Engineer: The target is a DUF2281 domain-containing protein from Phyllobacteriaceae: MSKLELAVQEAEKLPEELREKLGDDLLHYIHKYLALRDEIEIGLRELDAGEVEDGETVLADLKARYGA

The starting design is a 93-residue minibinder: DREAAERALERLVEIVPEGVPDPEAARRYMEQLEDLGQILIASDLSEEEAREFGRLFANGIASFIRKEGGNPDPYKPLIRDALLDLLLGIAAQ

This is the structural model for those sequences.
Amino acid sequence: MSKLELAVQEAEKLPEELREKLGDDLLHYIHKYLALRDEIEIGLRELDAGEVEDGETVLADLKARYGA
Amino acid sequence: DREAAERALERLVEIVPEGVPDPEAARRYMEQLEDLGQILIASDLSEEEAREFGRLFANGIASFIRKEGGNPDPYKPLIRDALLDLLLGIAAQ
């Protein structure tokens, strides 16, 4: 039994309102993680599709946007 | 979690000398990447900004490796995993 499966079993002991809040929080984290992973993979695939940016230029642009 | 973000940044930066044949080019890019990573660790990123950075960083690192005569393909999973950990670590601050 995974820790996640155990946590679901233990959560059944909680009031329904708190159980729903925990479920919402978990789903939010999972969706955030998956969306971020998907965007990273899009960036890697853009290279394969012939969309080649100058890697040094990309860094300079990002640095100017947040660090300048 | 700043400490997690710092460890992930180190992993990300260390990919560059593995993928880039020219040691001087690798060193130059490593310094720029470390500098940008530290700026991001010190910043408040929205979820949208983190996704945008993830996409641009991944493309930028892989494209630099190829531009310098390396093969980025074996490093793509390492880039993805380190970058994920970095940006999730920043978000947990």

What does the site look like?

Analyst: It is mostly helical. Target Y33, L36, I40 and L44 form one hydrophobic stretch and L59, L62 and Y66 another, with charged residues alongside. Binder helices 2, 3 and 4 meet them. All structures and binding effects here are computed predictions, not laboratory measurements.

Engineer: Each round alters the incumbent, the best binder so far. What does A62G do?

Analyst: Predicted binding is about the same, so the start stays. In helix 3, A62 only grazes target L44 and L47, and glycine still brushes L47. The methyl group seems to contribute little.

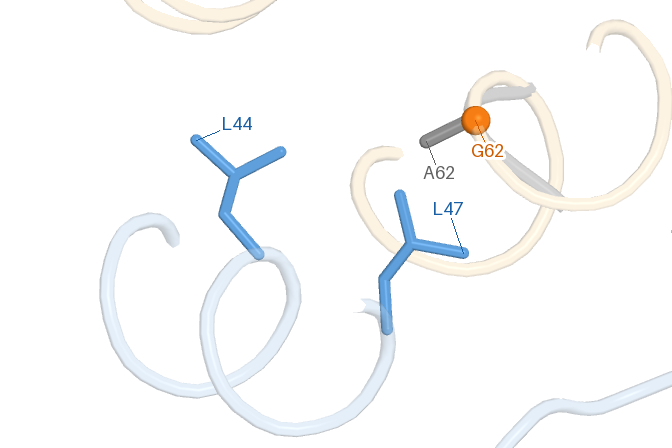
A62G beside target L44 and L47, with the old side chain gray, the new orange and target residues blue. These views use one predicted model apiece and draw its polar contacts as dashes; the text follows the consensus of the predictions, so the two can differ.

Engineer: And A58T with A62Y?

Analyst: Predicted affinity falls. Binder A58 rests against target I40 and L44, but the variant cannot be placed reliably, so its contacts are unknown. Crowding by either larger side chain is only a guess.

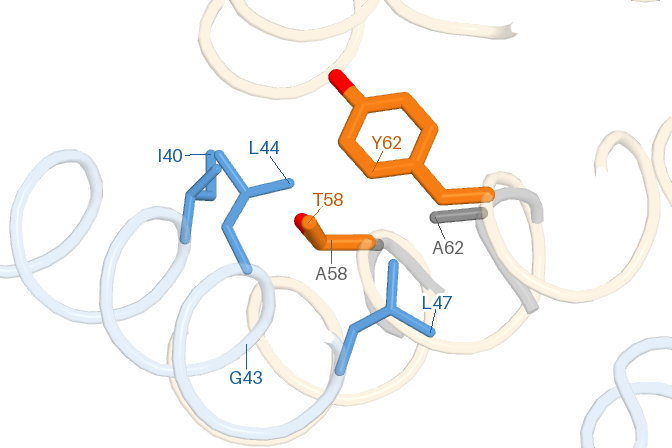
A58T and A62Y with target I40, G43, L44 and L47.

Engineer: What about R55A and L87A?

Analyst: The pair comes out behind in the prediction. In helix 3, R55 forms salt bridges with target E39 and E46, which alanine cannot make. In helix 4, A87 still touches target L36. The lost charge pairing is a plausible cause, though neither replacement is tested alone.

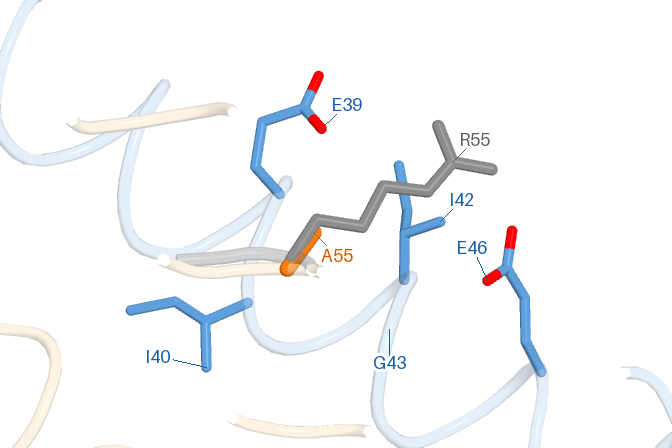
R55A with target E39, I42 and E46.

Engineer: How do R66A and L88F fare?

Analyst: Together they are predicted to be harmless, and the incumbent stays. Alanine gives up a hydrogen bond to the backbone of target L47. In helix 4, F88 keeps target Y33 and trades L36 for Y29 and K32. Gains and losses may cancel.

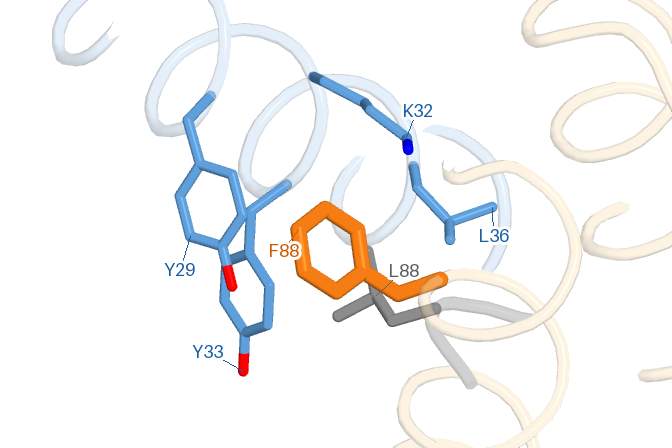
L88F with target Y29, K32, Y33 and L36.

Engineer: Suppose I39N, F53G and L87Q come together.

Analyst: Predicted binding is weaker. Binder I39, in helix 2, lies against target Y66 and G67, while asparagine keeps only G67. Glycine removes the helix 3 ring that covers target L62 and Y66, and Q87 sets a polar group against target L36. Reduced hydrophobic burial probably matters, but the blame cannot be divided.

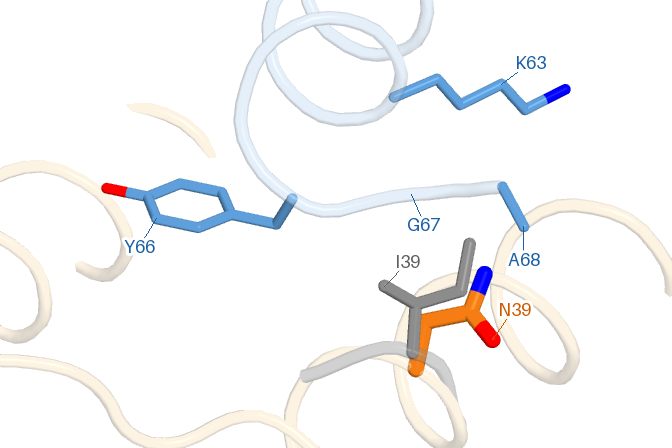
I39N with target K63, Y66 and G67.

Engineer: What does L56V do alone?

Analyst: Predicted affinity holds level, and the replacement is not kept. This helix 3 side chain shifts from target L62 to V58, apparently exchanging one hydrophobic contact for a comparable one.

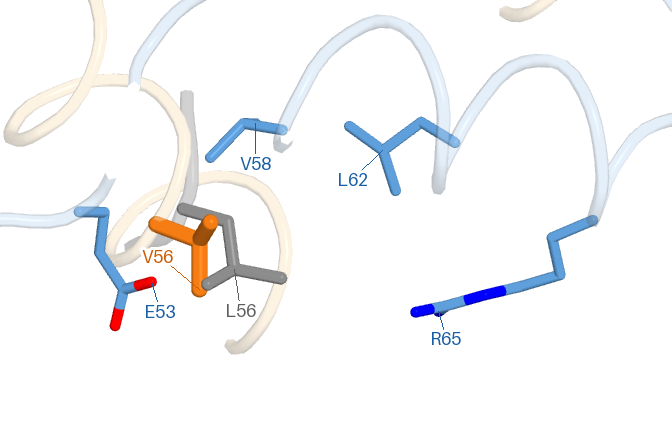
L56V with target V58 and L62.

Engineer: And Y29W, Q32I and K76I?

Analyst: The set is predicted to be harmful. In helix 2, W29 lacks tyrosine's hydrogen bond to the backbone of target G55, and I32 finds no lasting partner. In helix 4, I76 keeps target L44 but loses the salt bridge to D48. Either polar loss could contribute.

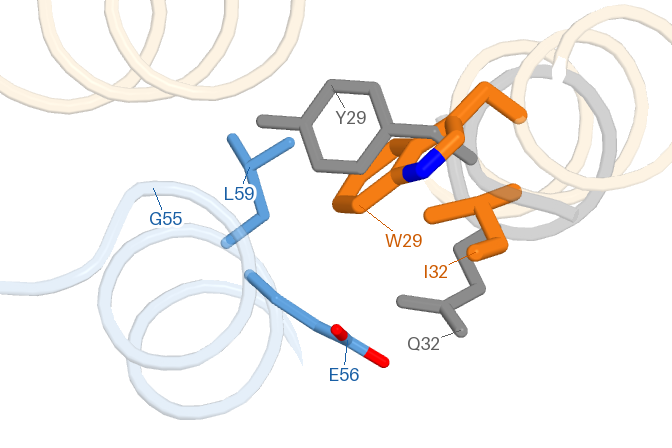
Y29W and Q32I with target G55, E56 and L59.

Engineer: What happens with F57M and L88M?

Analyst: Predicted affinity rises, making this the incumbent. In helix 3, M57 keeps target L62 but leaves L59. Binder M88 retains leucine's partners, target Y33 and L36, and adds Y29 and K32. A flexible chain may follow that surface better, though the credit belongs to the pair. Binder Q32 also gains a hydrogen bond to target E56.

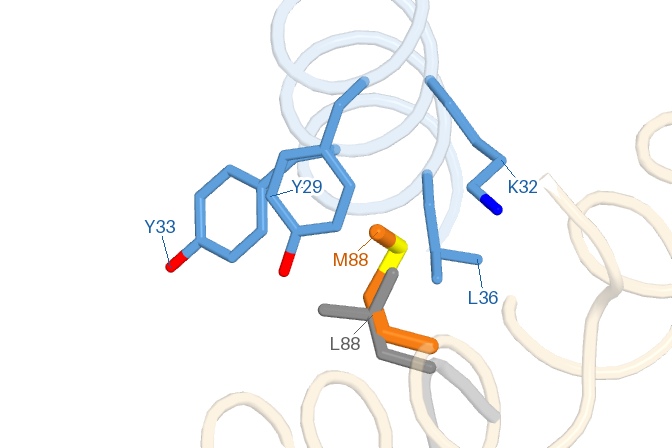
L88M with target Y29, K32, Y33 and L36.

Engineer: On that background, how about A50T and E52D?

Analyst: Predicted binding hardly moves, so neither is carried forward. In helix 3, T50 settles against target L36, which alanine only skims, while the shorter D52 loses the salt bridge to target R65. These may offset each other, or both may be minor.

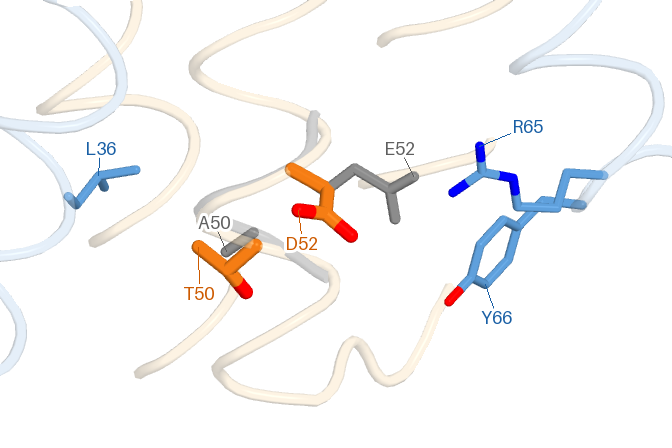
A50T and E52D with target L36, R65 and Y66.

Engineer: What of L84Y with M88W?

Analyst: They come out behind in the prediction. Binder Y84 still meets target Y33, L36, R37 and I40, and W88 keeps methionine's partners. The contacts do not explain the decline.

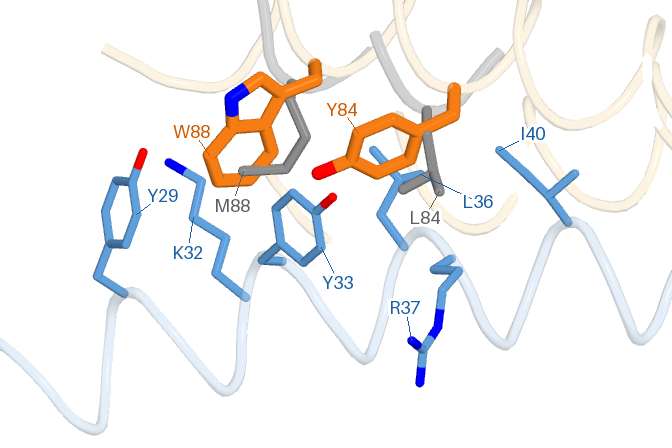
L84Y and M88W with target Y29, K32, Y33, L36, R37 and I40.

Engineer: And a round with R51W and P72W?

Analyst: Predicted binding is far weaker. Helix 3's R51 lies along target A35, L36 and E39, and tryptophan loses the acidic E39. In the loop, W72 gives up proline's contact with target L47. Binder Q32 and N59 also lose hydrogen bonds to the target, suggesting that one or both bulky rings disturb the wider fit.

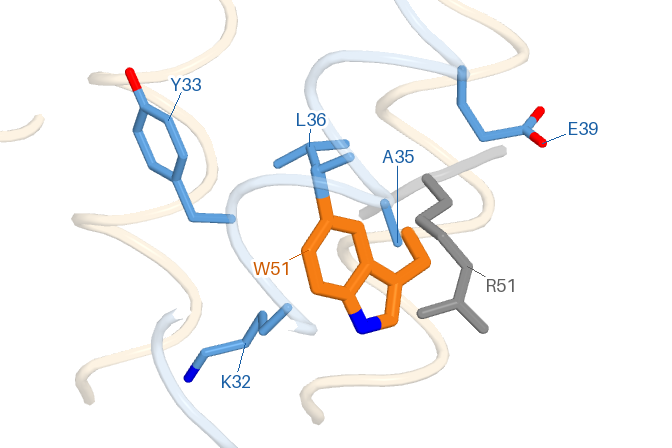
R51W with target A35, L36 and E39.

Engineer: How does F53V do?

Analyst: It is predicted to be helpful and joins the incumbent. Valine keeps target L62 and Y66. Binder L40 now reaches that tyrosine, while binder E49 loses its hydrogen bond to it. Position 53 seems to suit a hydrophobic side chain more compact than a ring, whereas the earlier glycine offers almost no surface.

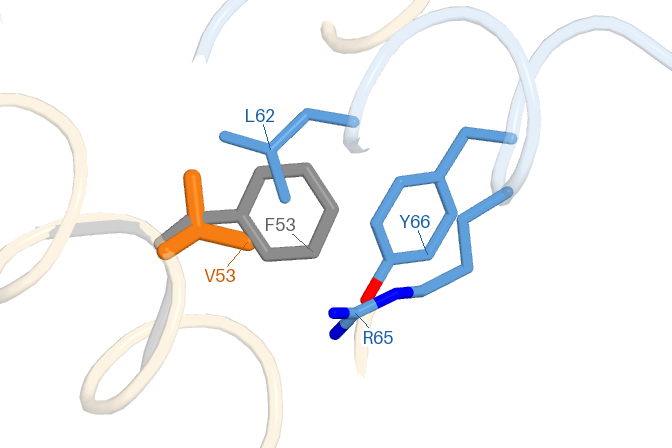
F53V with target L62, R65 and Y66.

Engineer: What about E49L, G54S and R55H, all in helix 3?

Analyst: Predicted affinity falls sharply. Binder L49 still touches target Y66, and S54 presses on target I40, which glycine hardly reaches. Binder H55 makes hydrogen bonds to target E39 and E46 in place of salt bridges, and binder V53 and M57 both leave target L62. Histidine is mostly neutral and serine may displace the helix, but their effects cannot be separated.

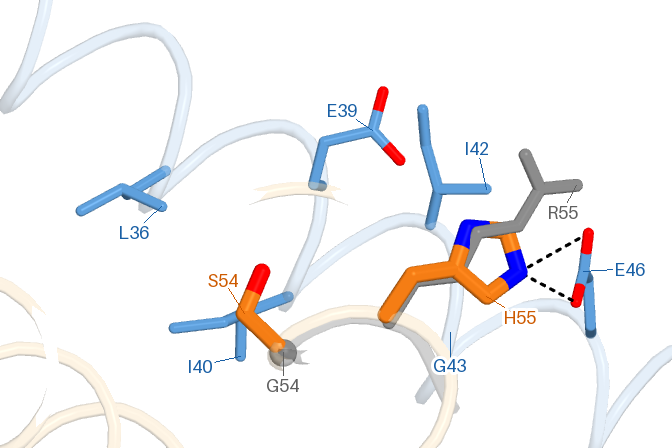
R55H and G54S with target E39, I40 and E46.

Engineer: And L84W by itself?

Analyst: Predicted binding weakens. Tryptophan keeps leucine's partners, adding target L34 and a hydrogen bond to the backbone of Y33. However, binder M88 loses target Y29 and K32, and binder E47 loses its hydrogen bond to target H28. Bulk here may push neighbours away, which would also fit the L84Y round.

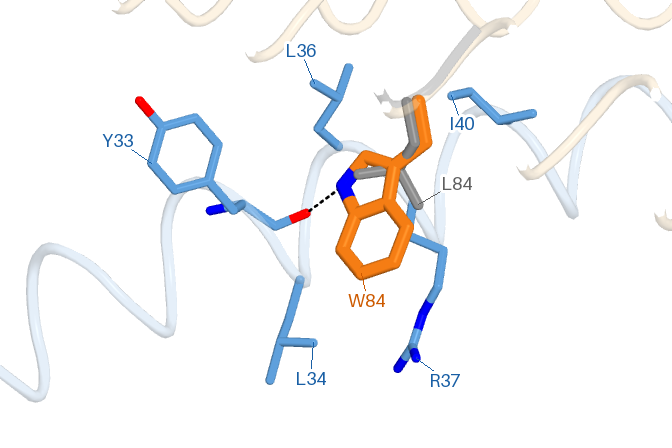
L84W with target Y33, L34, L36, R37 and I40.

Engineer: What do L36V, V53I and A91L give?

Analyst: They come out ahead in the prediction, and all are kept. In helix 2, V36 retains target L59, L62 and K63. Binder I53 holds target L62 and Y66, and binder E49 regains its hydrogen bond to that tyrosine. In helix 4, L91 lies against target K32, replacing a backbone hydrogen bond. Better hydrophobic fit is plausible, but no single replacement can be credited.

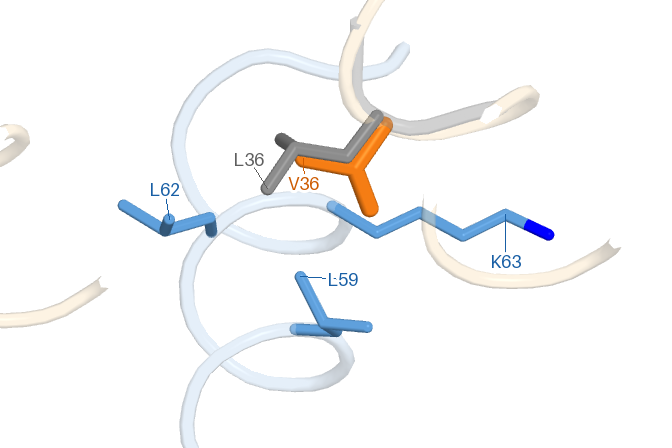
Binder L36V with target L59, L62 and K63.

Engineer: How about I39Q, G54D and F64D?

Analyst: Predicted affinity drops, so the incumbent stands. Binder Q39 loses target K63 and Y66, keeping only G67. Binder D54 puts a charge against hydrophobic target L36 and I40, and D64 brings a like charge near target E56, where phenylalanine rests in the incumbent. Each could be costly.

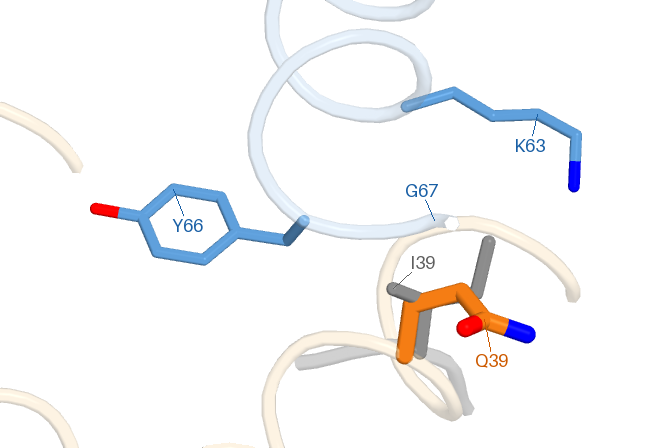
I39Q with target K63, Y66 and G67.

Engineer: Which design is best overall?

Analyst: The one carrying L36V, F53I, F57M, L88M and A91L, with predicted binding far stronger than the start's: DREAAERALERLVEIVPEGVPDPEAARRYMEQLEDVGQILIASDLSEEEAREIGRLMANGIASFIRKEGGNPDPYKPLIRDALLDLLMGILAQ

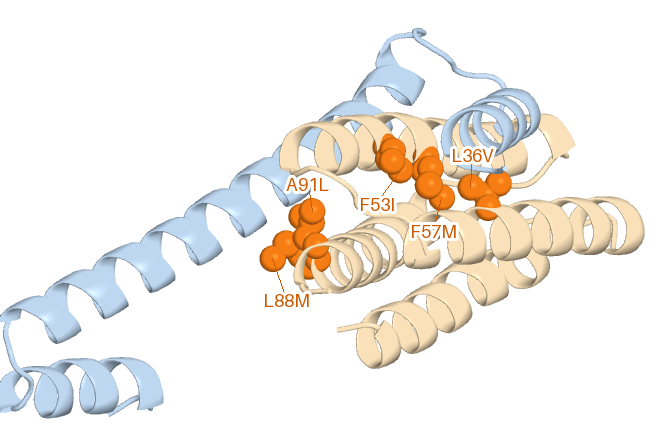
The final complex, with the target pale blue, the binder pale orange and side chains that differ from the start as orange spheres.

Engineer: So what does this target want from a binder?

Analyst: The predictions favor moderately sized hydrophobic side chains on both stretches. Binder V36, I39, I53 and M57 cover the patch around target L59, L62 and Y66, with the clearest evidence at position 53. Binder L84, M88 and L91 cover the face from target Y29 to I40, while small G54 and A58 sit close to target I40.

Around these, the predictions favor keeping binder R55 between target E39 and E46, binder R51 beside target E39, binder K76 by target D48, and binder Y29 bonded to the target backbone, though that evidence comes from combined replacements. They argue against large aromatics at binder position 84 and, less certainly, against tryptophan at 51 or 72, polar side chains at 39 or 54, and an acid at 64 facing target E56.